Researcher: The target is a KTSC domain-containing protein from the Rhizobium/Agrobacterium group.

Target sequence: MVASDAGENRRLELKPLKSTLIEAIAYDRDSRRLTVYFMDGHVGQFLHVPEGVVLGLELAASPGSFYVSEIRDKYERA

Starting antibody Fv, numbered sequentially along each chain: VH: EVQLVESGGGLVQPGGSLRLSCAASGFYFSRYGMNWVRQAPGKGLEWVSYISADGSTIYYADSVKGRFTISRDNAKNSLYLQMNSLRAEDTAVYYCARDLFPAWYYSGFSAFWYWGQGTLVTVSS VL: DIVMTQSPLSLPVTPGEPASISCRSSQSLLDSEGNNNLDWYLQKPGQSPQLLIYLASKRASGVPDRFSGSGSGTDFTLKISRVEAEDVGVYYCMQTLTPPTFGQGTRLEIK

Computed backbone of the complex, before any changes:
Amino acid sequence: MVASDAGENRRLELKPLKSTLIEAIAYDRDSRRLTVYFMDGHVGQFLHVPEGVVLGLELAASPGSFYVSEIRDKYERA
Amino acid sequence: EVQLVESGGGLVQPGGSLRLSCAASGFYFSRYGMNWVRQAPGKGLEWVSYISADGSTIYYADSVKGRFTISRDNAKNSLYLQMNSLRAEDTAVYYCARDLFPAWYYSGFSAFWYWGQGTLVTVSS
Amino acid sequence: DIVMTQSPLSLPVTPGEPASISCRSSQSLLDSEGNNNLDWYLQKPGQSPQLLIYLASKRASGVPDRFSGSGSGTDFTLKISRVEAEDVGVYYCMQTLTPPTFGQGTRLEIK
Repeated sequence: MVASDAGENRRLELKPLKSTLIEAIAYDRDSRRLTVYFMDGHVGQFLHVPEGVVLGLELAASPGSFYVSEIRDKYERA
Repeated sequence: EVQLVESGGGLVQPGGSLRLSCAASGFYFSRYGMNWVRQAPGKGLEWVSYISADGSTIYYADSVKGRFTISRDNAKNSLYLQMNSLRAEDTAVYYCARDLFPAWYYSGFSAFWYWGQGTLVTVSS
Repeated sequence: DIVMTQSPLSLPVTPGEPASISCRSSQSLLDSEGNNNLDWYLQKPGQSPQLLIYLASKRASGVPDRFSGSGSGTDFTLKISRVEAEDVGVYYCMQTLTPPTFGQGTRLEIK
């Protein structure tokens, strides 16, 4: 279980993105786990994702393109 | 692309009625709470009404209670505002706006992520 | 209703200079989960509002990092570190602890 024990932590953890592929992400800095919520309802979890990569996704002009090129096939799945 | 498109605005006399629509596309409409927000010409923003993703929870600003009815049709990806007993002070551009967080994640009030272009309602003799 | 009060109401700024907008609420916006239920919007001339900041300090996706939000409880600030011409418009704060209410707006203009 994530250490977040209140609904407030979930709102602070969820980052909605402006993307046709990705609805939102959540990142746990302590475990380095990235959760990706896709627009089609699919959920992906990625392990050992550096915080800098997650920041890159948040700042990208196209989060969907960034995900495909920098995340999808570069990190172990949970 | 997420799109919200309002329609149904126009000129109406005081005491009249008008129905606004908001057509949604590019996202799962049934997953999000929806809002109406208005802006009188040259004035600031005023929240008007909220309806939850499944339609079970509805709120109104005091200024419109008893006169306006919000509704949604999730099968048609559409949000509505039925406006009755219209007054001059209801003159405004009316926007529909989608909640930031999906209802499966958080169902309280949240910021408004996507906005339509607005539709003008003018209430004048 | 929670009353939201913005200052200043008019903010002329030289391009490249910082800008700061204050928003105060009649009640604390801090909830039991520790979130400050305060958002910031920009309405550029002739456009619909757009979200800049949510939960007092979180930058919405796609918003430049020259925008930042801070504050807690009843006092909140939006800062623009270096104003650009495209930043002109009216800035609104909005609370979401209860049914939403907006501040009256701050018009940012280039001098």

Modeller: All structures and binding effects here come from computation, not measurement.

Researcher: Would swapping to heavy-chain L100K/Y114F improve our hit?

Modeller: No, a large setback is predicted. In CDR-H3, Leu100 rests against target Pro16 and Tyr114 against target Lys18. The variant has no reliable pose. A charge may suit the nonpolar proline poorly, but the mutations' effects can't be separated.

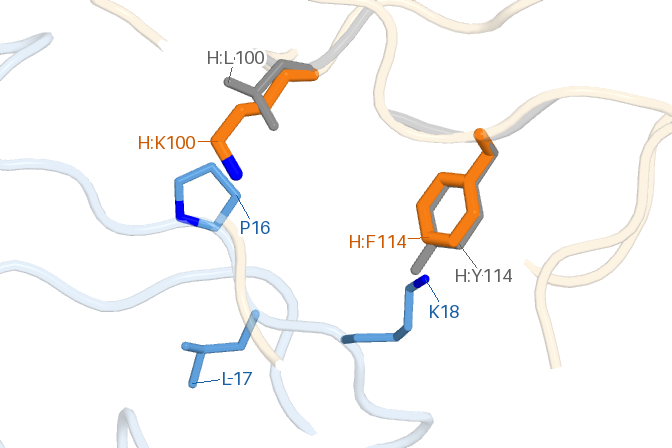
Heavy-chain L100K/Y114F overlaid on the earlier pose near target Pro16 and Lys18, with old side chains gray, new ones orange and target residues blue. Each close-up shows one of several predicted models, with close polar atoms joined by dashes; the text counts only contacts that most of the models share.

Researcher: Would ordering heavy-chain F27Y/W113F give me a better binder?

Modeller: Yes, a better predicted binder, and our new reference. Trp113 lies against target Lys18 alone, while phenylalanine also reaches Pro16 and Leu17, suggesting the smaller ring fits more snugly. Position 27 in CDR-H1 only grazes target Met39 either way, though it may contribute.

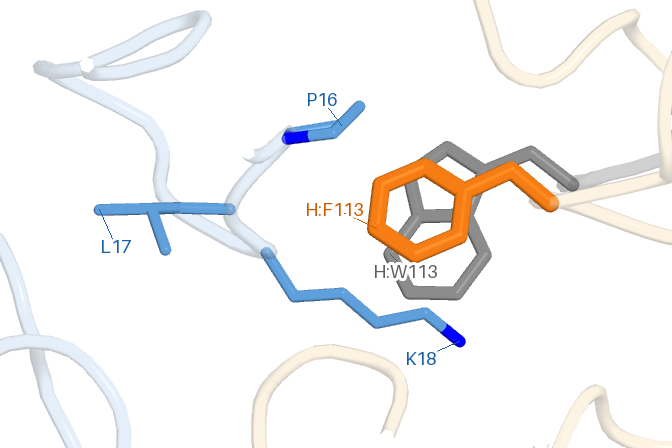
Heavy-chain W113F beside target Pro16, Leu17 and Lys18.

Researcher: Is light-chain N35D/S61R expected to keep, gain or lose binding?

Modeller: Likely to lose a great deal, with no dependable pose. Asn35 in CDR-L1 hydrogen-bonds to target Asn9 and touches Arg11. Ser61 in CDR-L2 nestles against target Leu17 and Lys18, bonding to the latter's backbone. Arginine there may be too bulky, or repelled by the lysine.

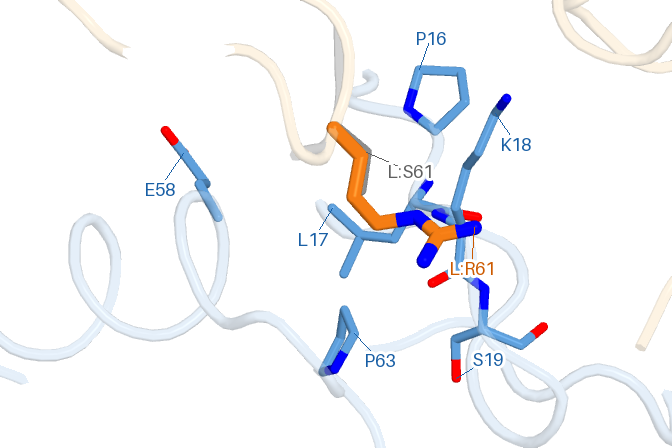
Light-chain S61R overlaid on the earlier pose near target Leu17 and Lys18.

Researcher: What happens to affinity with heavy-chain Y105F/F113Y?

Modeller: Predicted affinity falls sharply. Tyr105 in CDR-H3 hydrogen-bonds to the backbone of target Arg10, Arg11 and Leu14, whereas phenylalanine keeps only nonpolar contact with Leu14. Tyr113 adds bonds to the backbone of target Pro16 and Lys18, so the hydroxyl lost at 105 seems the likelier cause.

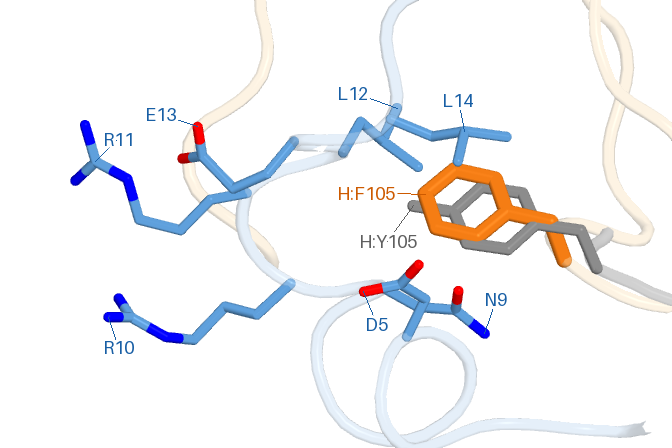
Heavy-chain Y105F beside target Arg10, Arg11 and Leu14.

Researcher: Is heavy-chain G26N/Y28R/F113L likely to hurt the interaction?

Modeller: No, it should help, and it becomes the reference. Tyr28 in CDR-H1 leans on target Asp40, and arginine adds hydrogen bonds to the Met39 and Asp40 backbone. Heavy-chain Trp104 also gains a bond to target Glu23. Asn26 only skims target Thr20 and Met39, while Leu113 retains Lys18 but loses Pro16 and Leu17. The new polar contacts plausibly outweigh that loss.

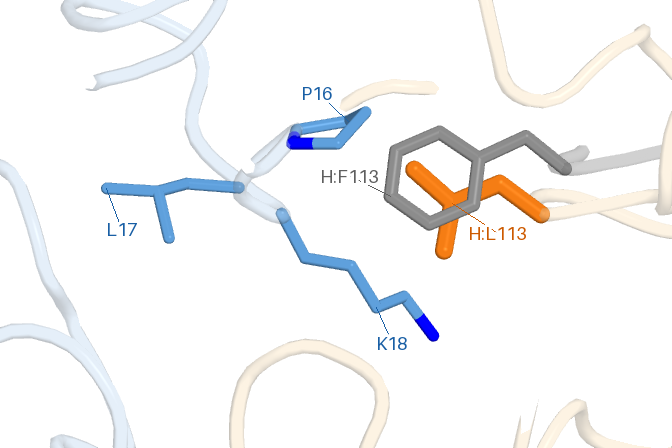
Heavy-chain F113L beside target Pro16, Leu17 and Lys18.

Researcher: I'm planning heavy-chain Y106S with light-chain L55Q/S61V. What happens to binding?

Modeller: Predicted binding decreases steeply, and the pose is uncertain. Tyr106 and Leu55 both lie against target Arg11, with Leu55 also meeting Leu12. Their polar replacements offer less nonpolar surface, and valine lacks Ser61's hydroxyl beside the target Lys18 backbone. Any of these could matter.

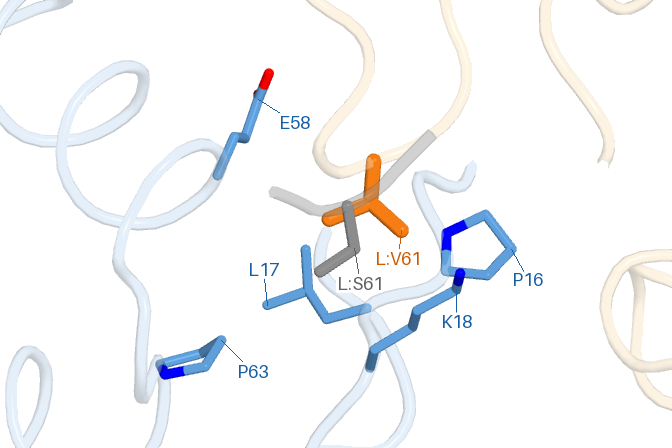
Light-chain S61V near target Leu17 and Lys18.

Researcher: Would heavy-chain Y105D/F109T improve on the reference?

Modeller: No, it's a large predicted setback, without a trustworthy pose. Tyr105 bonds to the target Arg10 backbone and covers Arg10, Arg11 and Leu14, while Phe109 just brushes Arg11. Aspartate might look suited to those arginines, but probably can't replace the ring's reach and surface.

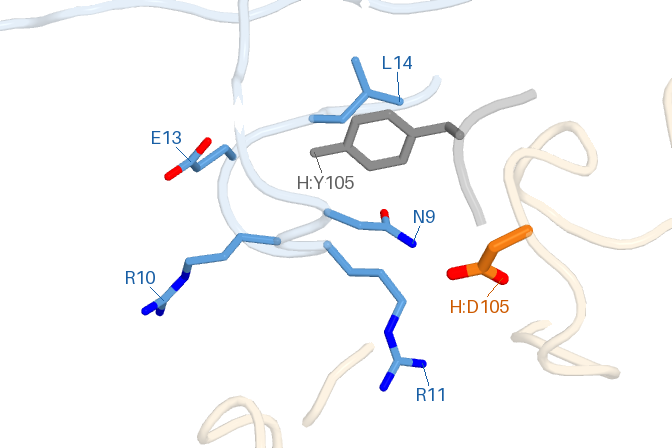
Heavy-chain Y105D overlaid on the earlier pose near target Arg10, Arg11 and Leu14.

Researcher: Would ordering heavy-chain L113F with light-chain N37R give me a better binder?

Modeller: Yes, a better one by prediction, so both carry forward. Phe113 regains target Pro16 and Leu17 alongside Lys18. In CDR-L1, Asn37's bond to target Arg11 disappears, and Arg37 finds no lasting partner.

The pose also shifts. Heavy-chain Arg28 forms a salt bridge with target Glu23, while heavy-chain Pro102 and Trp104 settle against target Leu14, giving up Pro102's contact and Trp104's bond with Glu23. Heavy-chain Phe101 leaves target Arg11. Either mutation could drive this rearrangement.

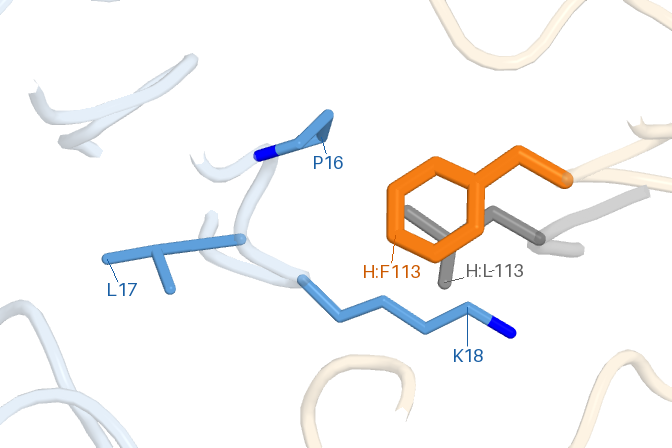
Heavy-chain L113F beside target Pro16, Leu17 and Lys18.

Researcher: Should heavy-chain F113Y with light-chain Y54K/R59Y keep, gain or lose binding?

Modeller: Likely to lose heavily, and no convincing pose emerges. Phe113 covers target Pro16 through Lys18. Framework Tyr54 lightly touches target Leu14, Lys15 and Pro16, and Arg59 grazes Lys15. Lysine at 54 might repel target Lys15, but the contacts don't identify a cause.

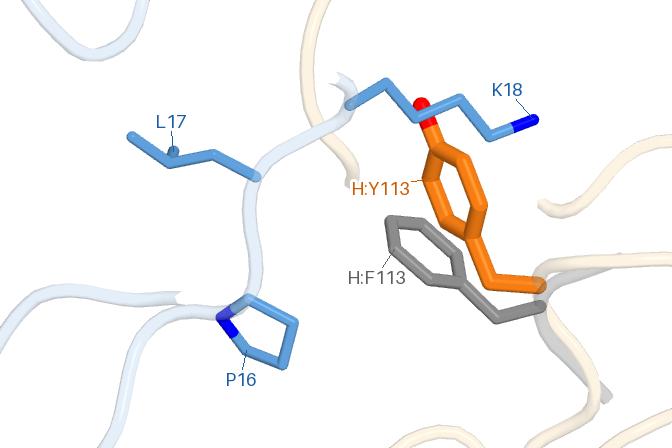
Heavy-chain F113Y overlaid on the earlier pose near target Pro16, Leu17 and Lys18.

Researcher: What happens to affinity with heavy-chain L100M and light-chain Y54M/S61A?

Modeller: Computed affinity falls a long way, leaving the pose unresolved. Methionine replaces both Leu100 against target Pro16 and Tyr54 nearby, while alanine removes Ser61's hydroxyl beside target Lys18. Staying nonpolar at 100, or small at 61, may not be enough.

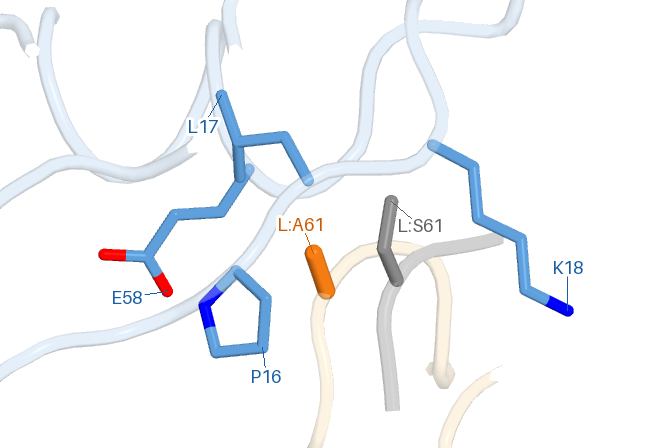
Light-chain S61A near target Leu17 and Lys18.

Researcher: Is heavy-chain Y105F/F113D likely to hurt?

Modeller: Yes, it likely hurts badly, and the pose can't be trusted. Phenylalanine cannot make Tyr105's bond to the target Leu14 backbone. Aspartate at 113 could in principle pair with target Lys18, but sacrifices the ring covering Pro16 and Leu17.

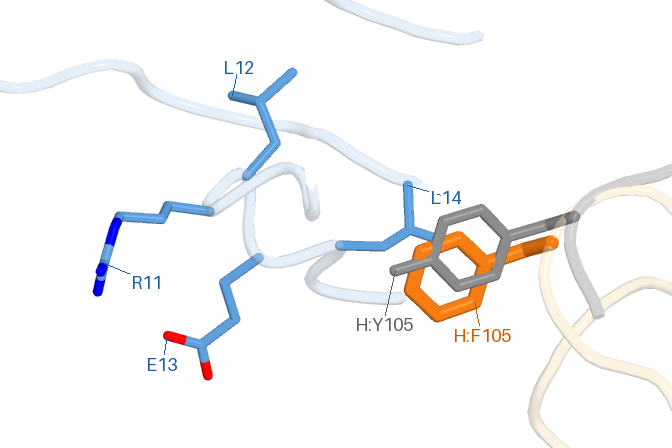
Heavy-chain Y105F near target Arg11 and Leu14.

Researcher: I'm planning heavy-chain Y106M/Y114Q. What happens to binding?

Modeller: Predicted binding decreases greatly. Position 106 has no persistent target contact before or after, but Gln114 loses Tyr114's contact with target Lys18. The ring may cradle the lysine's long side chain, although an indirect effect from 106 remains possible.

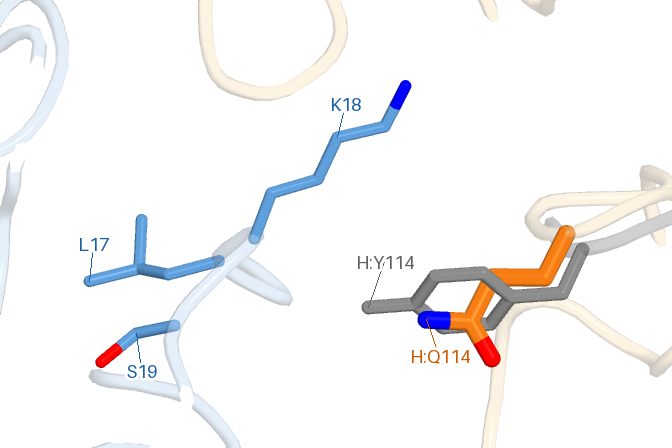
Heavy-chain Y114Q near target Leu17, Lys18 and Ser19.

Researcher: Would heavy-chain Y32L with light-chain Y54G improve our hit?

Modeller: No, a large setback is expected, with no credible pose. Leucine cannot reproduce the hydrogen bond from CDR-H1 Tyr32 to target Glu23. Glycine removes Tyr54's ring, which may support neighbouring loops despite its faint contact with target Leu14 through Pro16.

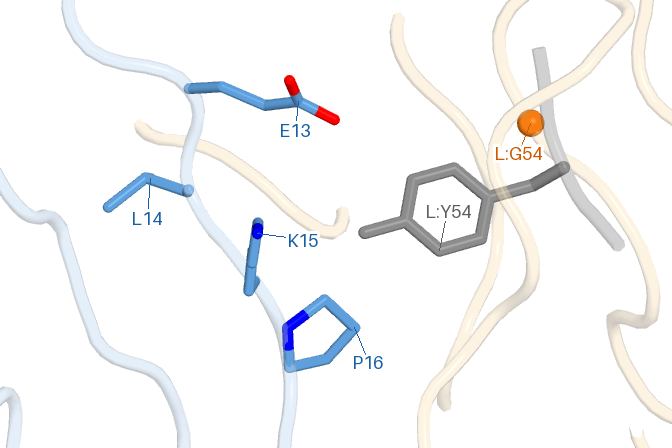
Light-chain Y54G near target Leu14, Lys15 and Pro16.

Researcher: Would ordering heavy-chain Y105T/Y114E give me a better binder?

Modeller: No, a much worse predicted binder. Thr105 still touches target Leu14, but trades Tyr105's bond to that residue's backbone for a bond with Arg11. Glu114 touches target Lys18 without forming a salt bridge. The pose moves, with heavy-chain Arg31 taking over Arg28's salt bridge to target Glu23, and heavy-chain Pro102 leaving Leu14 for Glu23. These substitutes apparently don't compensate.

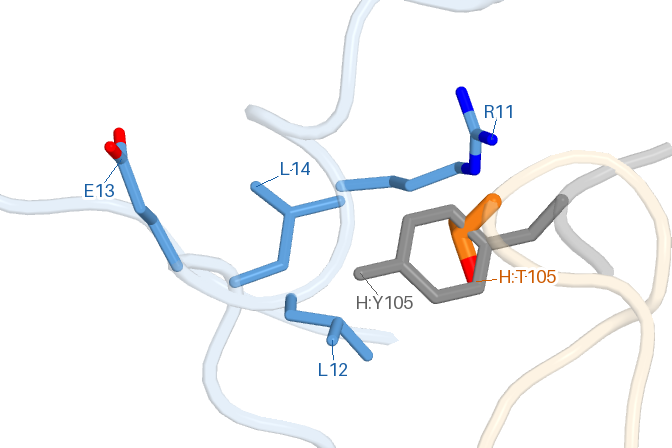
Heavy-chain Y105T beside target Arg11 and Leu14.

Researcher: Is heavy-chain Y27F/R28Y expected to keep, gain or lose binding?

Modeller: Likely to lose binding. Position 27 skims target Met39 either way. Tyr28 merely rests against target Asp40, giving up arginine's salt bridge to Glu23 and bond to the Met39 backbone, which probably explains the decline.

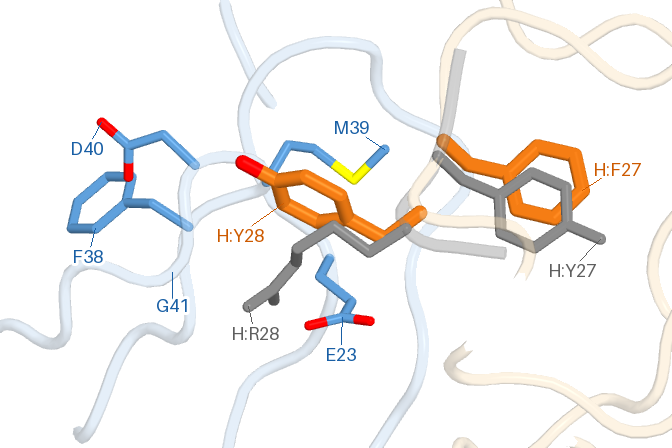
Heavy-chain Y27F/R28Y near target Glu23, Met39 and Asp40.

Researcher: Which design is best overall?

Modeller: The reference carrying heavy-chain G26N/F27Y/Y28R/W113F and light-chain N37R. It is predicted to bind far better than the start, with a confidently modelled interface.

Its sequence is: VH: EVQLVESGGGLVQPGGSLRLSCAASNYRFSRYGMNWVRQAPGKGLEWVSYISADGSTIYYADSVKGRFTISRDNAKNSLYLQMNSLRAEDTAVYYCARDLFPAWYYSGFSAFFYWGQGTLVTVSS VL: DIVMTQSPLSLPVTPGEPASISCRSSQSLLDSEGNNRLDWYLQKPGQSPQLLIYLASKRASGVPDRFSGSGSGTDFTLKISRVEAEDVGVYYCMQTLTPPTFGQGTRLEIK

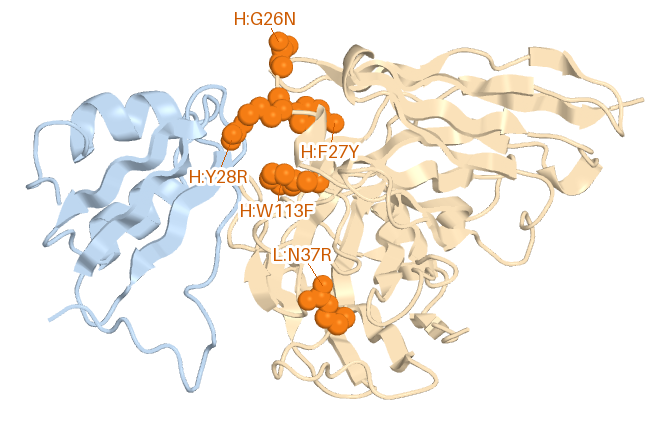
The final complex, with the target pale blue, the binder pale orange and side chains that differ from the start as orange spheres.

Researcher: What does this target want from a binder?

Modeller: The predictions favor nonpolar and aromatic cover along the target's Leu14 to Lys18 loop. On the heavy chain, Leu100 and Phe101 meet target Pro16, while Phe101, Pro102, Trp104 and Tyr105 surround target Leu14, with Trp104 also reaching Tyr37. Phe113 spans target Pro16 through Lys18, and Tyr114 flanks Lys18.

They also favor well-placed polar anchors: heavy-chain Arg28 and Tyr32 at target Glu23, light-chain Lys58 paired with target Glu13, and hydroxyl-bearing heavy-chain Tyr105 and light-chain Ser61 at the target's Leu14 and Lys18 backbone, respectively.

They argue against trading those rings for acids just because the loop is basic, and against replacing heavy-chain Leu100, Tyr105 or Tyr114, or light-chain Tyr54 or Ser61. Every design changing one of these fares far worse, though each carries several mutations, so individual blame remains an inference.